# Substitutions in a minibinder against ribosomal protein uL22

Target, bacterial large ribosomal subunit protein uL22: MRSVTKFIRIAPKKLELVAGIVREKNVVEALAMLKYMPKKAADLVRKALVSATANAENNLKQKKENLYISSIFASDGPKFKRFIPASRGRANPIIKKMSHLRIELKVRETAAPEKKVEKTEKTEKAVKKTTKKTVTT

Starting minibinder, 72 residues: SFMEYLFDRYIRRMEEYAEMLMEEPSEELMQAFFDLVEEAAEKLEDDEELERRVMRRARELMIEVLRVILNQ

Structure prediction before any mutation:
């Protein structure tokens, strides 16, 4: 599951700090961590993560407990002009930095040891008929 | 060099804040930690390697702090 949030009005360095803290964490743990981070950057990352998680649950039929953040990083976005009202009917331009936030979620492998025998199970169904009778006693 | 001296000082201060947060967390102290990290990144921006290293250490410390907080 990939998600991109563009045009975030927060400097990339601030956003990257938060992103780095939650990188490679389970989604549930990451959401809890973000709750205790006091910056607006953490709130934006949390909202993006909630959205990406909801999409993954709906599209992949996965519980958020099975999802982790495989990739998250902030990159430079464009700079944009804003106008602040100035005296005499003029507007002063200001330049603000933007960021893009990229999130990729993956599913943790299911905790089932030695699942490779599933194909052998079908083949062994015919063989089990003969071998199980001899081993039990 | 002066940049390395500044780096070492910021690392020490970040470690002190993290230790205090692990012993007795507070929203105000957490805000101060983030403000310190932001200041360090700005002061070290002319030395990309030192800036990268201070940011990496900041992430490591905050992860440790948050895990302690969440374990309570």
């Amino acid at each position: 599951m990939r998600s991109v949030t563009k045009f975030i009005r927060i400097a990339p360095k601030k956003l990257e700090l938060v992103a780095g803290i939650v990188r490679e964490k389970n989604v549930v743990e990451a959401l809890a961590m973000l709750k205790y981070m006091p910056k607006k950057a953490a709130d934006l990352v949390r909202k993006a993560l909630v959205s990406a998680t909801a999409n993954a649950e709906n599209n992949l039929k996965q519980k958020k407990e099975n999802l982790y953040i495989s990739s998250i990083f902030a990159s430079d976005g464009p700079k944009f002009k804003r106008f602040i009202p100035a005296s005499r009917g003029r507007a002063n331009p200001i330049i603000k930095k933007m960021s893009h936030l990229r999130i990729e979620l993956k599913v943790r492998e299911t905790a089932a040891p030695e699942k490779k025998v599933e194909k052998t199970e079908k083949t062994e169904k015919a063989v089990k008929k003969t071998t199980k009778k001899t081993v039990t006693t | 060099s002066f940049m390395e001296y500044l780096f070492d000082r910021y690392i020490r201060r970040m470690e002190e804040y993290a230790e205090m947060l692990m012993e007795e967390p507070s929203e105000e102290l957490m805000q101060a930690f983030f403000d310190l990290v932001e200041e360090a990144a700005e002061k070290l921006e002319d030395d990309e390697e030192l800036e990268r290293r201070v940011m990496r250490r900041a992430r490591e410390l905050m992860i440790e702090v948050l895990r302690v907080i969440l374990n309570q």

The target site combines a hydrophobic patch (Leu17, Ile21, Met33, Tyr36, Met37, Pro38) with charged residues, including Lys13, Lys14, Lys25, Glu29 and Lys39. The starting binder meets it with helices 2 and 3.

All structures here are computed, as is every judgment that binding rises, falls or holds steady. Each mutant is built on the baseline, the best design so far. All substitutions are in the binder, and target residues are identified as such.

## 1. Gln31Glu and Glu42Asp

Gln31Glu with Glu42Asp is predicted to make the binder stickier toward the target. Both are in helix 2. Gln31 rests against target Pro38, which Glu31 only grazes, and position 42 has no stable contact before or after. Binder Met30 gains target Tyr36 and Met37, and binder Phe34 gains target Val18. Extra negative charge may suit this lysine-rich site, though neither substitution is tested alone. This mutant becomes the baseline.

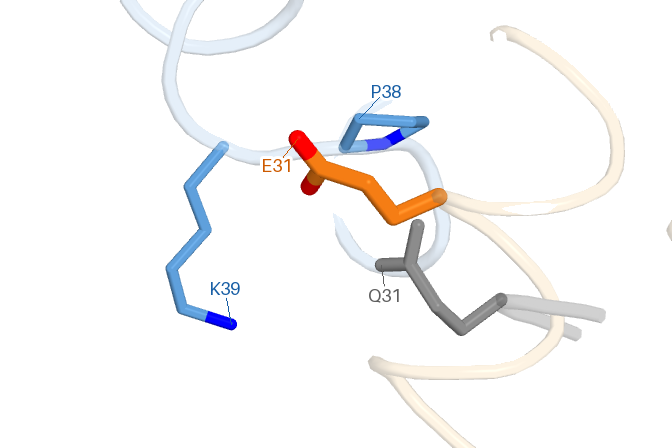
Gln31Glu near target Pro38 and Lys39, with the old side chain gray, the new one orange and target residues blue. In every panel, a dashed line is a polar contact in that particular model; the text counts only contacts that most of the models share.

## 2. Val54Leu and Arg67Ser

Consider Val54Leu with Arg67Ser, which tends to leave modelled binding alone. Both are in helix 3, where neither side chain at 54 engages the target. Ser67 removes a positive charge near target Lys25 but makes no contact of its own. The baseline stays.

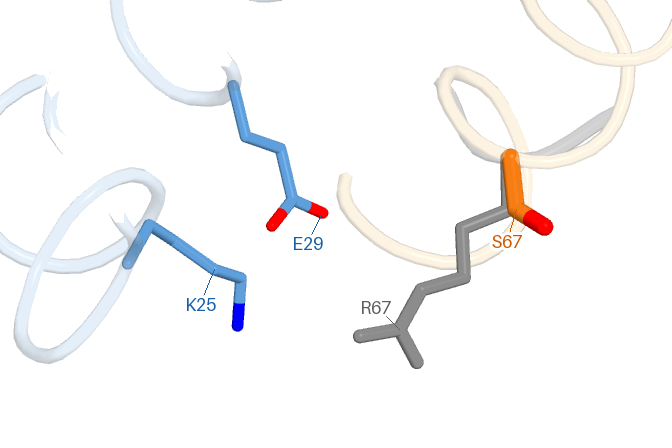
Arg67Ser beside target Lys25 and Glu29.

## 3. Glu27Tyr and Leu70Phe

Glu27Tyr with Leu70Phe on the target: a large predicted impairment. In helix 2, Glu27 trades a salt bridge with target Lys39 for a tyrosine hydrogen bond to the backbone of target Lys35. At the end of helix 3, Phe70 keeps target Met33 and Tyr36 but loses Ala32. The binder shifts, and the contacts gained in mutant 1 disappear. The ring may fit poorly where leucine sits, but either substitution could be responsible. Neither is kept.

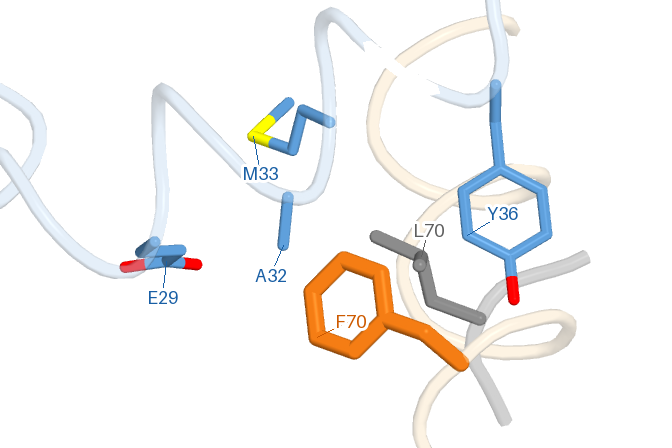
Leu70Phe among target Glu29, Ala32, Met33 and Tyr36.

## 4. Phe33Ile and Ala58Pro

Computed against the baseline, Phe33Ile with Ala58Pro is negative for binding. Both original residues brush target Leu17, and neither replacement does. Binder Phe34 also loses Leu17, and new salt bridges to target Lys39 apparently fail to compensate. Proline may distort helix 3, while isoleucine may leave a gap beside helix 2. Both are dropped.

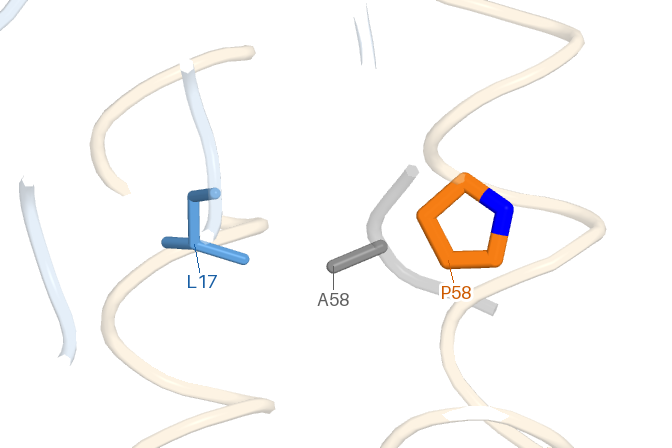
Ala58Pro near target Leu17.

## 5. Met30Phe and Glu51Tyr

Versus the baseline, Met30Phe with Glu51Tyr is predicted to bind far worse. Phe30 touches the same target residues as methionine (Tyr36, Met37 and Pro38), but neighboring Phe34 loses target Pro38. In helix 3, Tyr51 lies against target Lys13 in place of a salt bridge. A rigid ring at 30 may crowd the interface, although these modest contact changes hardly explain so large a drop. The baseline stands.

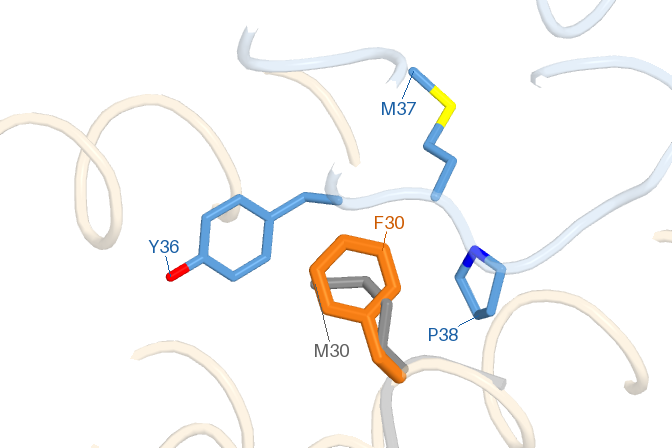
Met30Phe by target Tyr36, Met37 and Pro38, with the old binder overlaid on the new pose.

## 6. Glu27Val and Phe34Tyr

As a result of Glu27Val and Phe34Tyr, predicted affinity is lost. Val27 cannot keep the salt bridge to target Lys39. Tyr34 holds target Met37 and Pro38 and adds Lys39, but leaves Leu17 and Val18, perhaps because its hydroxyl is unwelcome on that nonpolar surface. Binder Asp35 switches its salt bridge from target Lys14 to Lys39, and binder Glu38 also loses its bridge to Lys14. Neither substitution is retained.

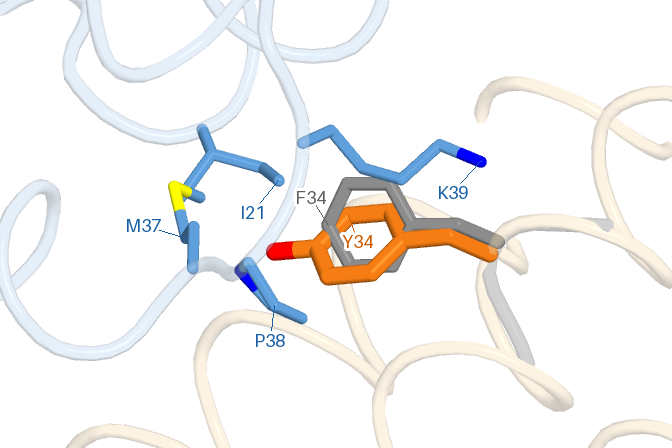
Phe34Tyr among target Ile21, Met37, Pro38 and Lys39, with the old binder overlaid on the new pose.

## 7. Glu51Tyr and Arg59Glu

Glu51Tyr with Arg59Glu renders the modelled binder stickier toward the target. Tyr51 gives up the salt bridge to target Lys13 and only skims it. Glu59, also in helix 3, lies over target Gly20 as arginine did, while binder Asp35 gains a bridge to target Lys39. Removing a positive charge may help, since Arg59 sits near target Arg23 in the starting design. Tyr51 is evidently tolerable, which points to Phe30 as the likelier problem in mutant 5. Both substitutions enter the baseline.

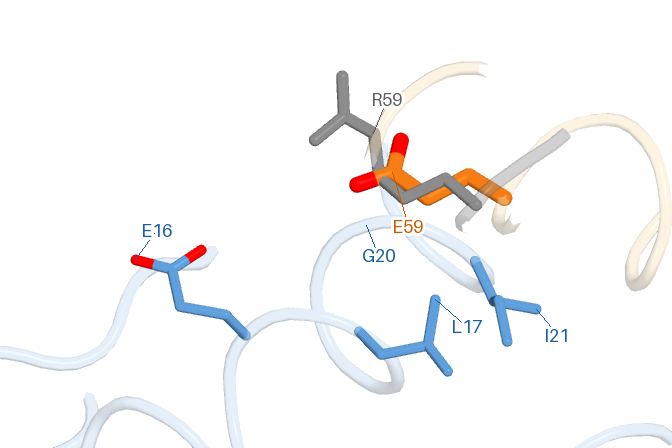
Arg59Glu facing target Glu16, Leu17, Gly20 and Ile21.

## 8. Glu38Asp and Leu66Val

Consider Glu38Asp with Leu66Val, which tends to worsen predicted binding sharply. Position 38 in helix 2 makes only slight contact with target Lys14 either way. Leu66 in helix 3 spans target Met33 and Met37, whereas the shorter valine reaches only Met33. That lost hydrophobic contact is the likelier cause. The baseline is unchanged.

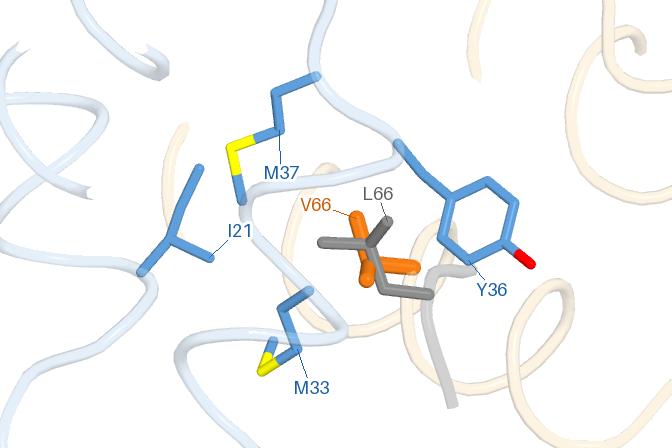
Leu66Val among target Ile21, Met33, Tyr36 and Met37.

## 9. Glu59Gln and Arg67Asn

Glu59Gln with Arg67Asn on the target: a probable wash in the model. Gln59 keeps target Gly20, adds Ile21 and hydrogen-bonds to the backbone of Glu16 and Leu17. Asn67 gives up arginine's salt bridge to target Glu29 and its packing against Lys25 and Met33, but also its repulsion from Lys25. Gains and losses may cancel. Neither is adopted.

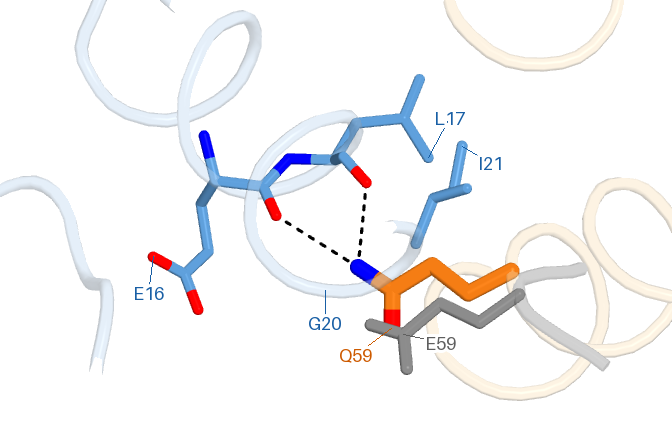
Glu59Gln facing target Glu16, Leu17, Gly20 and Ile21.

## 10. Arg67Asn and Leu70Asn

Arg67Asn with Leu70Asn, computed against the baseline, comes out negative for binding. Asn67 has no lasting contact. Asn70 retains target Tyr36 but loses Ala32 and Met33. Since Asn67 is tolerated in mutant 9, the likelier cost is a polar amide replacing leucine on a hydrophobic surface. The baseline holds.

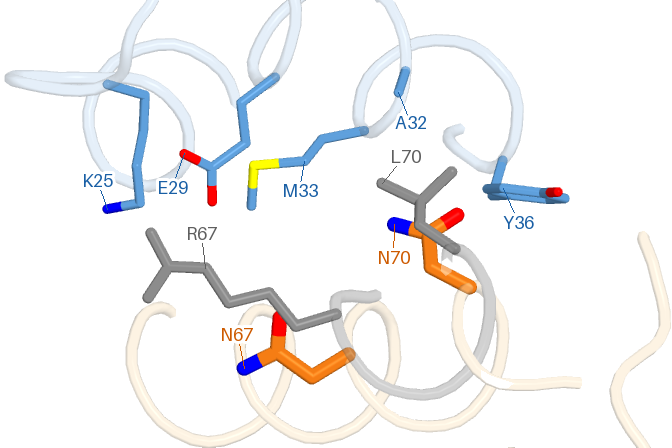
Leu70Asn and Arg67Asn near target Lys25, Glu29, Ala32, Met33 and Tyr36.

## 11. Val37Ser and Glu59Tyr

Versus the baseline, Val37Ser with Glu59Tyr is expected to bind worse. Ser37 in helix 2 still touches target Leu17, though with less nonpolar surface to offer. Tyr59 keeps target Gly20, adds Leu17 and hydrogen-bonds to the Glu16 backbone. Poorer cover of Leu17 by serine may outweigh those additions, or the bulky ring may itself be costly. Both are discarded.

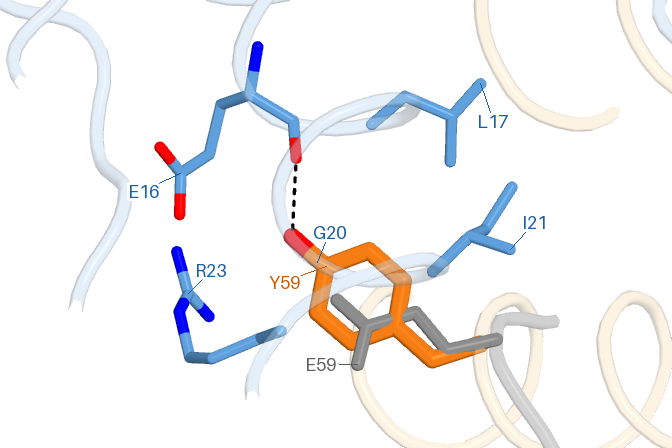
Glu59Tyr near target Glu16, Leu17, Gly20, Ile21 and Arg23.

## 12. Glu27Met and Val37Ile

With Glu27Met and Val37Ile, predicted affinity is neither gained nor lost. Met27 sits against target Pro38 as glutamate does, and Ile37 preserves the contact with target Leu17. Position 27 apparently needs no charge in this baseline, and 37 accepts a slightly larger hydrophobic residue. The baseline stays.

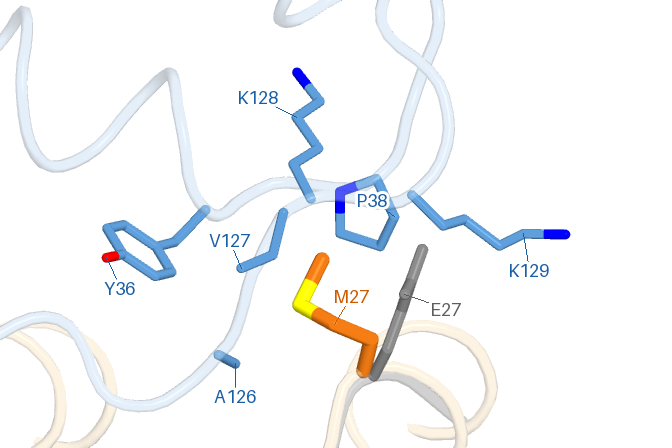
Glu27Met near target Tyr36, Pro38 and residues 126–129, with the old binder overlaid on the new pose.

## 13. Met22Arg and Val54Leu

Met22Arg with Val54Leu makes the binder stickier toward the target, by prediction. Neither position 22 in helix 1 nor 54 in helix 3 engages the target, before or after, so contacts do not explain the gain. Val54Leu also appears in the neutral mutant 2, hinting at a role for Arg22 or the combination, perhaps through the binder's own fold. Both join the baseline.

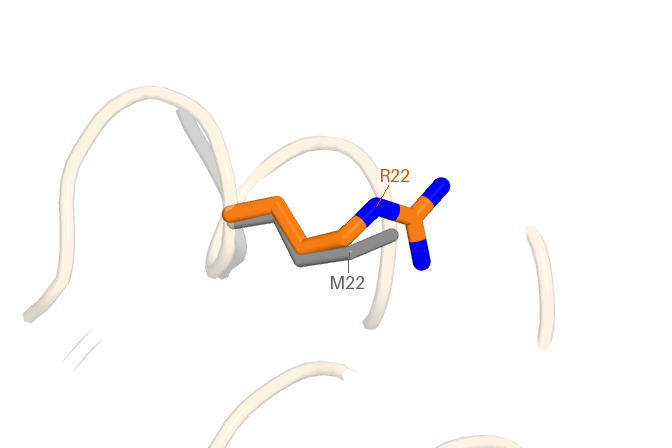
Met22Arg, with no target residue close enough to draw.

## 14. Phe2Tyr and Ala40Gly

Consider Phe2Tyr with Ala40Gly, which leaves computed binding about where it is. These positions, in helices 1 and 2, stay off the interface, although binder Tyr51 picks up a contact with target Lys13. Glycine usually weakens a helix, but no net cost shows here. Neither is kept.

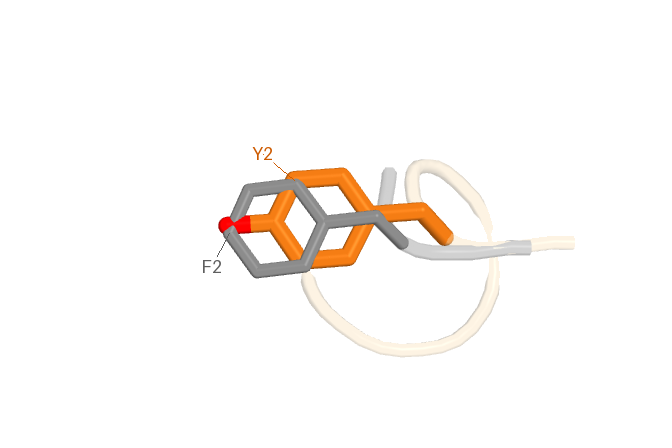
Phe2Tyr, with no target residue within drawing range.

## 15. Glu45Ser and Glu64Pro

Glu45Ser with Glu64Pro on the target: a predicted wash. Ser45 in helix 2 loses the salt bridge to target Lys13, and binder Asp42 loses its own, suggesting that these bridges contribute little. Position 64 makes no target contact, and proline there shows no clear penalty despite lying in helix 3. The baseline remains.

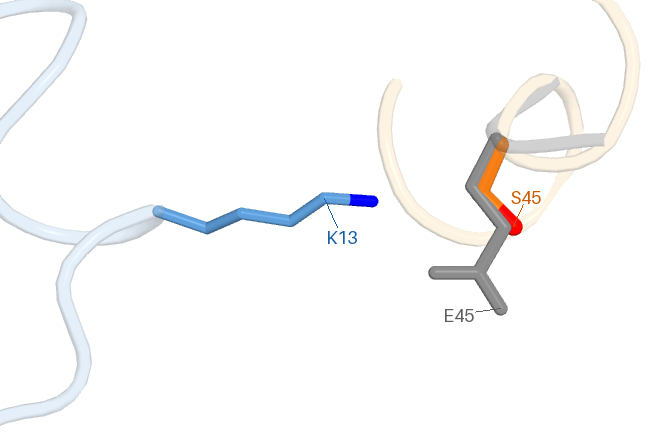
Glu45Ser beside target Lys13, with the old binder overlaid on the new pose.

## 16. Lys43Arg and Glu49Tyr

Computed against the baseline, Lys43Arg with Glu49Tyr is flat for binding. Neither position, in helices 2 and 3 respectively, holds a target contact with either side chain. Binder Phe34 adds target Ile21 without apparent benefit. Neither substitution is carried forward.

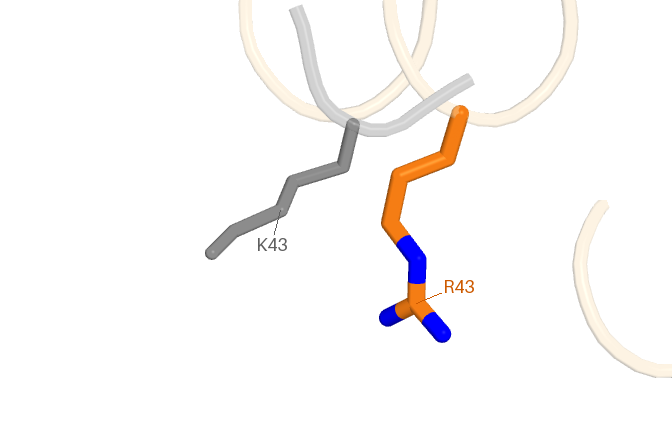
Lys43Arg, with no target residue near enough to show.

## 17. Ala58Phe and Arg67Glu

Versus the baseline, Ala58Phe with Arg67Glu is predicted to bind about equally well. Phe58 reaches target Leu17 and Ile21, but binder Phe34 loses Leu17, and binder Tyr51 and Met55 lose target Glu16. The new ring seems to exchange old contacts for new ones. Glu67 swaps repulsion from target Lys25 for repulsion from Glu29, forfeiting the salt bridge. The baseline stands.

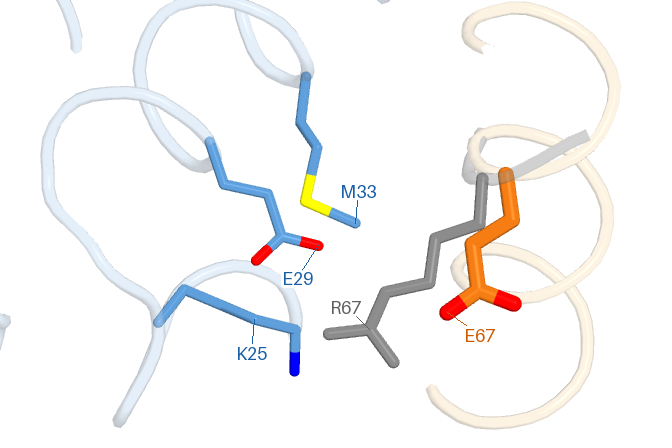
Arg67Glu near target Lys25, Glu29 and Met33.

## 18. Met62Phe and Ile69Val

As a result of Met62Phe and Ile69Val, much predicted affinity is lost. Both are in helix 3. Phe62 keeps target Ile21 and adds Met37, while Val69 still touches target Tyr36. However, the binder moves: its Ile63 loses target Ile21, and its Tyr51 and Met55 lose target Glu16. The ring may wedge the helix out of place, though the smaller valine could contribute. Both are dropped.

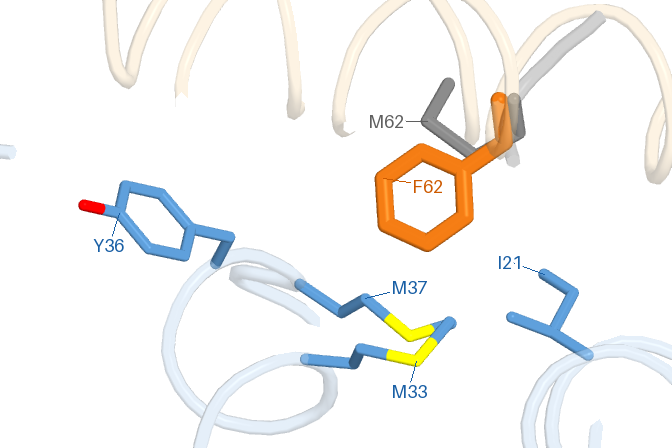
Met62Phe among target Ile21, Met33, Tyr36 and Met37.

## 19. Phe34Tyr and Leu66Val

Phe34Tyr with Leu66Val renders the binder far less sticky toward the target in the prediction. In the baseline, Phe34 covers target Leu17, Met37 and Lys39, and Leu66 covers target Met33 and Met37. The mutant cannot be placed reliably, so its contacts are unknown. Each substitution also appears in an earlier unfavorable pair, and together they plausibly undermine both helices' hold around target Met37. Neither is kept.

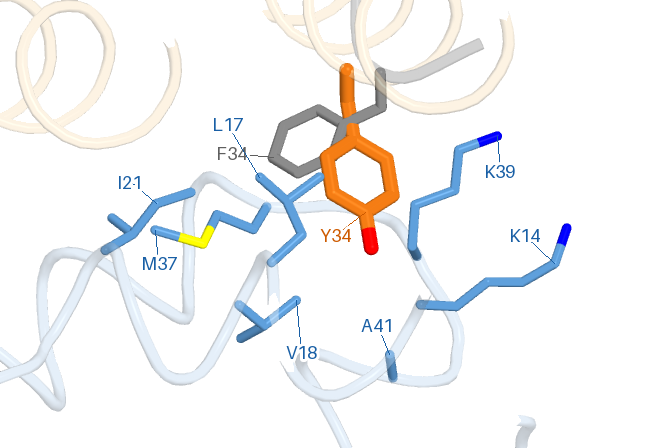
Phe34Tyr with target Lys14, Leu17, Val18, Ile21, Met37 and Lys39.

## What this target wants from a binder

The best design is mutant 13, carrying Met22Arg, Gln31Glu, Glu42Asp, Glu51Tyr, Val54Leu and Arg59Glu. It is predicted to bind far better than the start, with a confidently modelled interface.

Final sequence: SFMEYLFDRYIRRMEEYAEMLREEPSEELMEAFFDLVEEAADKLEDDEELYRRLMRRAEELMIEVLRVILNQ

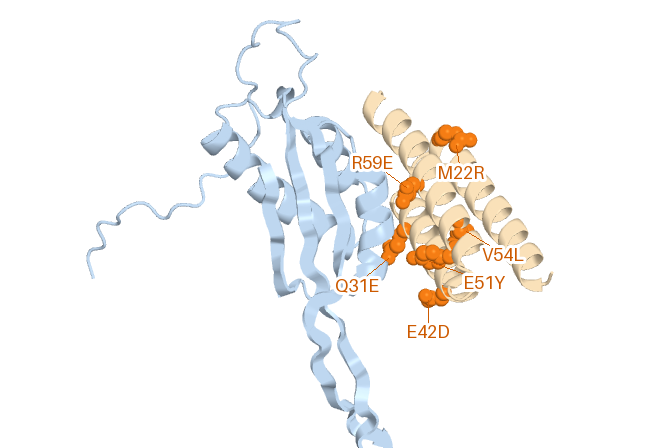
The final complex, with the target pale blue, the binder pale orange and side chains that differ from the start as orange spheres.

Because substitutions come in pairs, preferences at single positions are inferences. The predictions favor keeping the binder's hydrophobic face closely fitted. On helix 2, that means methionine at 30 against target Pro38, phenylalanine at 34 across target Leu17 and Met37, and valine or isoleucine at 37 on target Leu17. On helix 3, it means methionine at 62 on target Ile21, leucine at 66 on target Met33 and Met37, isoleucine at 69 on target Tyr36, and leucine at 70 on target Ala32, Met33 and Tyr36. Binder Met55 and Ile63 complete this face but are untested.

Around the rim, the predictions favor glutamate or glutamine at 59 and accept tyrosine at 51, which hydrogen-bonds to target Glu16 in the final model. Acidic binder residues pair with target Lys13 and Lys39, though the Lys13 bridges appear dispensable. Position 67, between opposite target charges, tolerates several polar side chains.

The predictions disfavor aromatic rings at 30, 62 and 70, polar groups at 34, 37 and 70, shortening Leu66, and proline at 58. Extra contacts appear to be worth little when they displace the existing hydrophobic fit.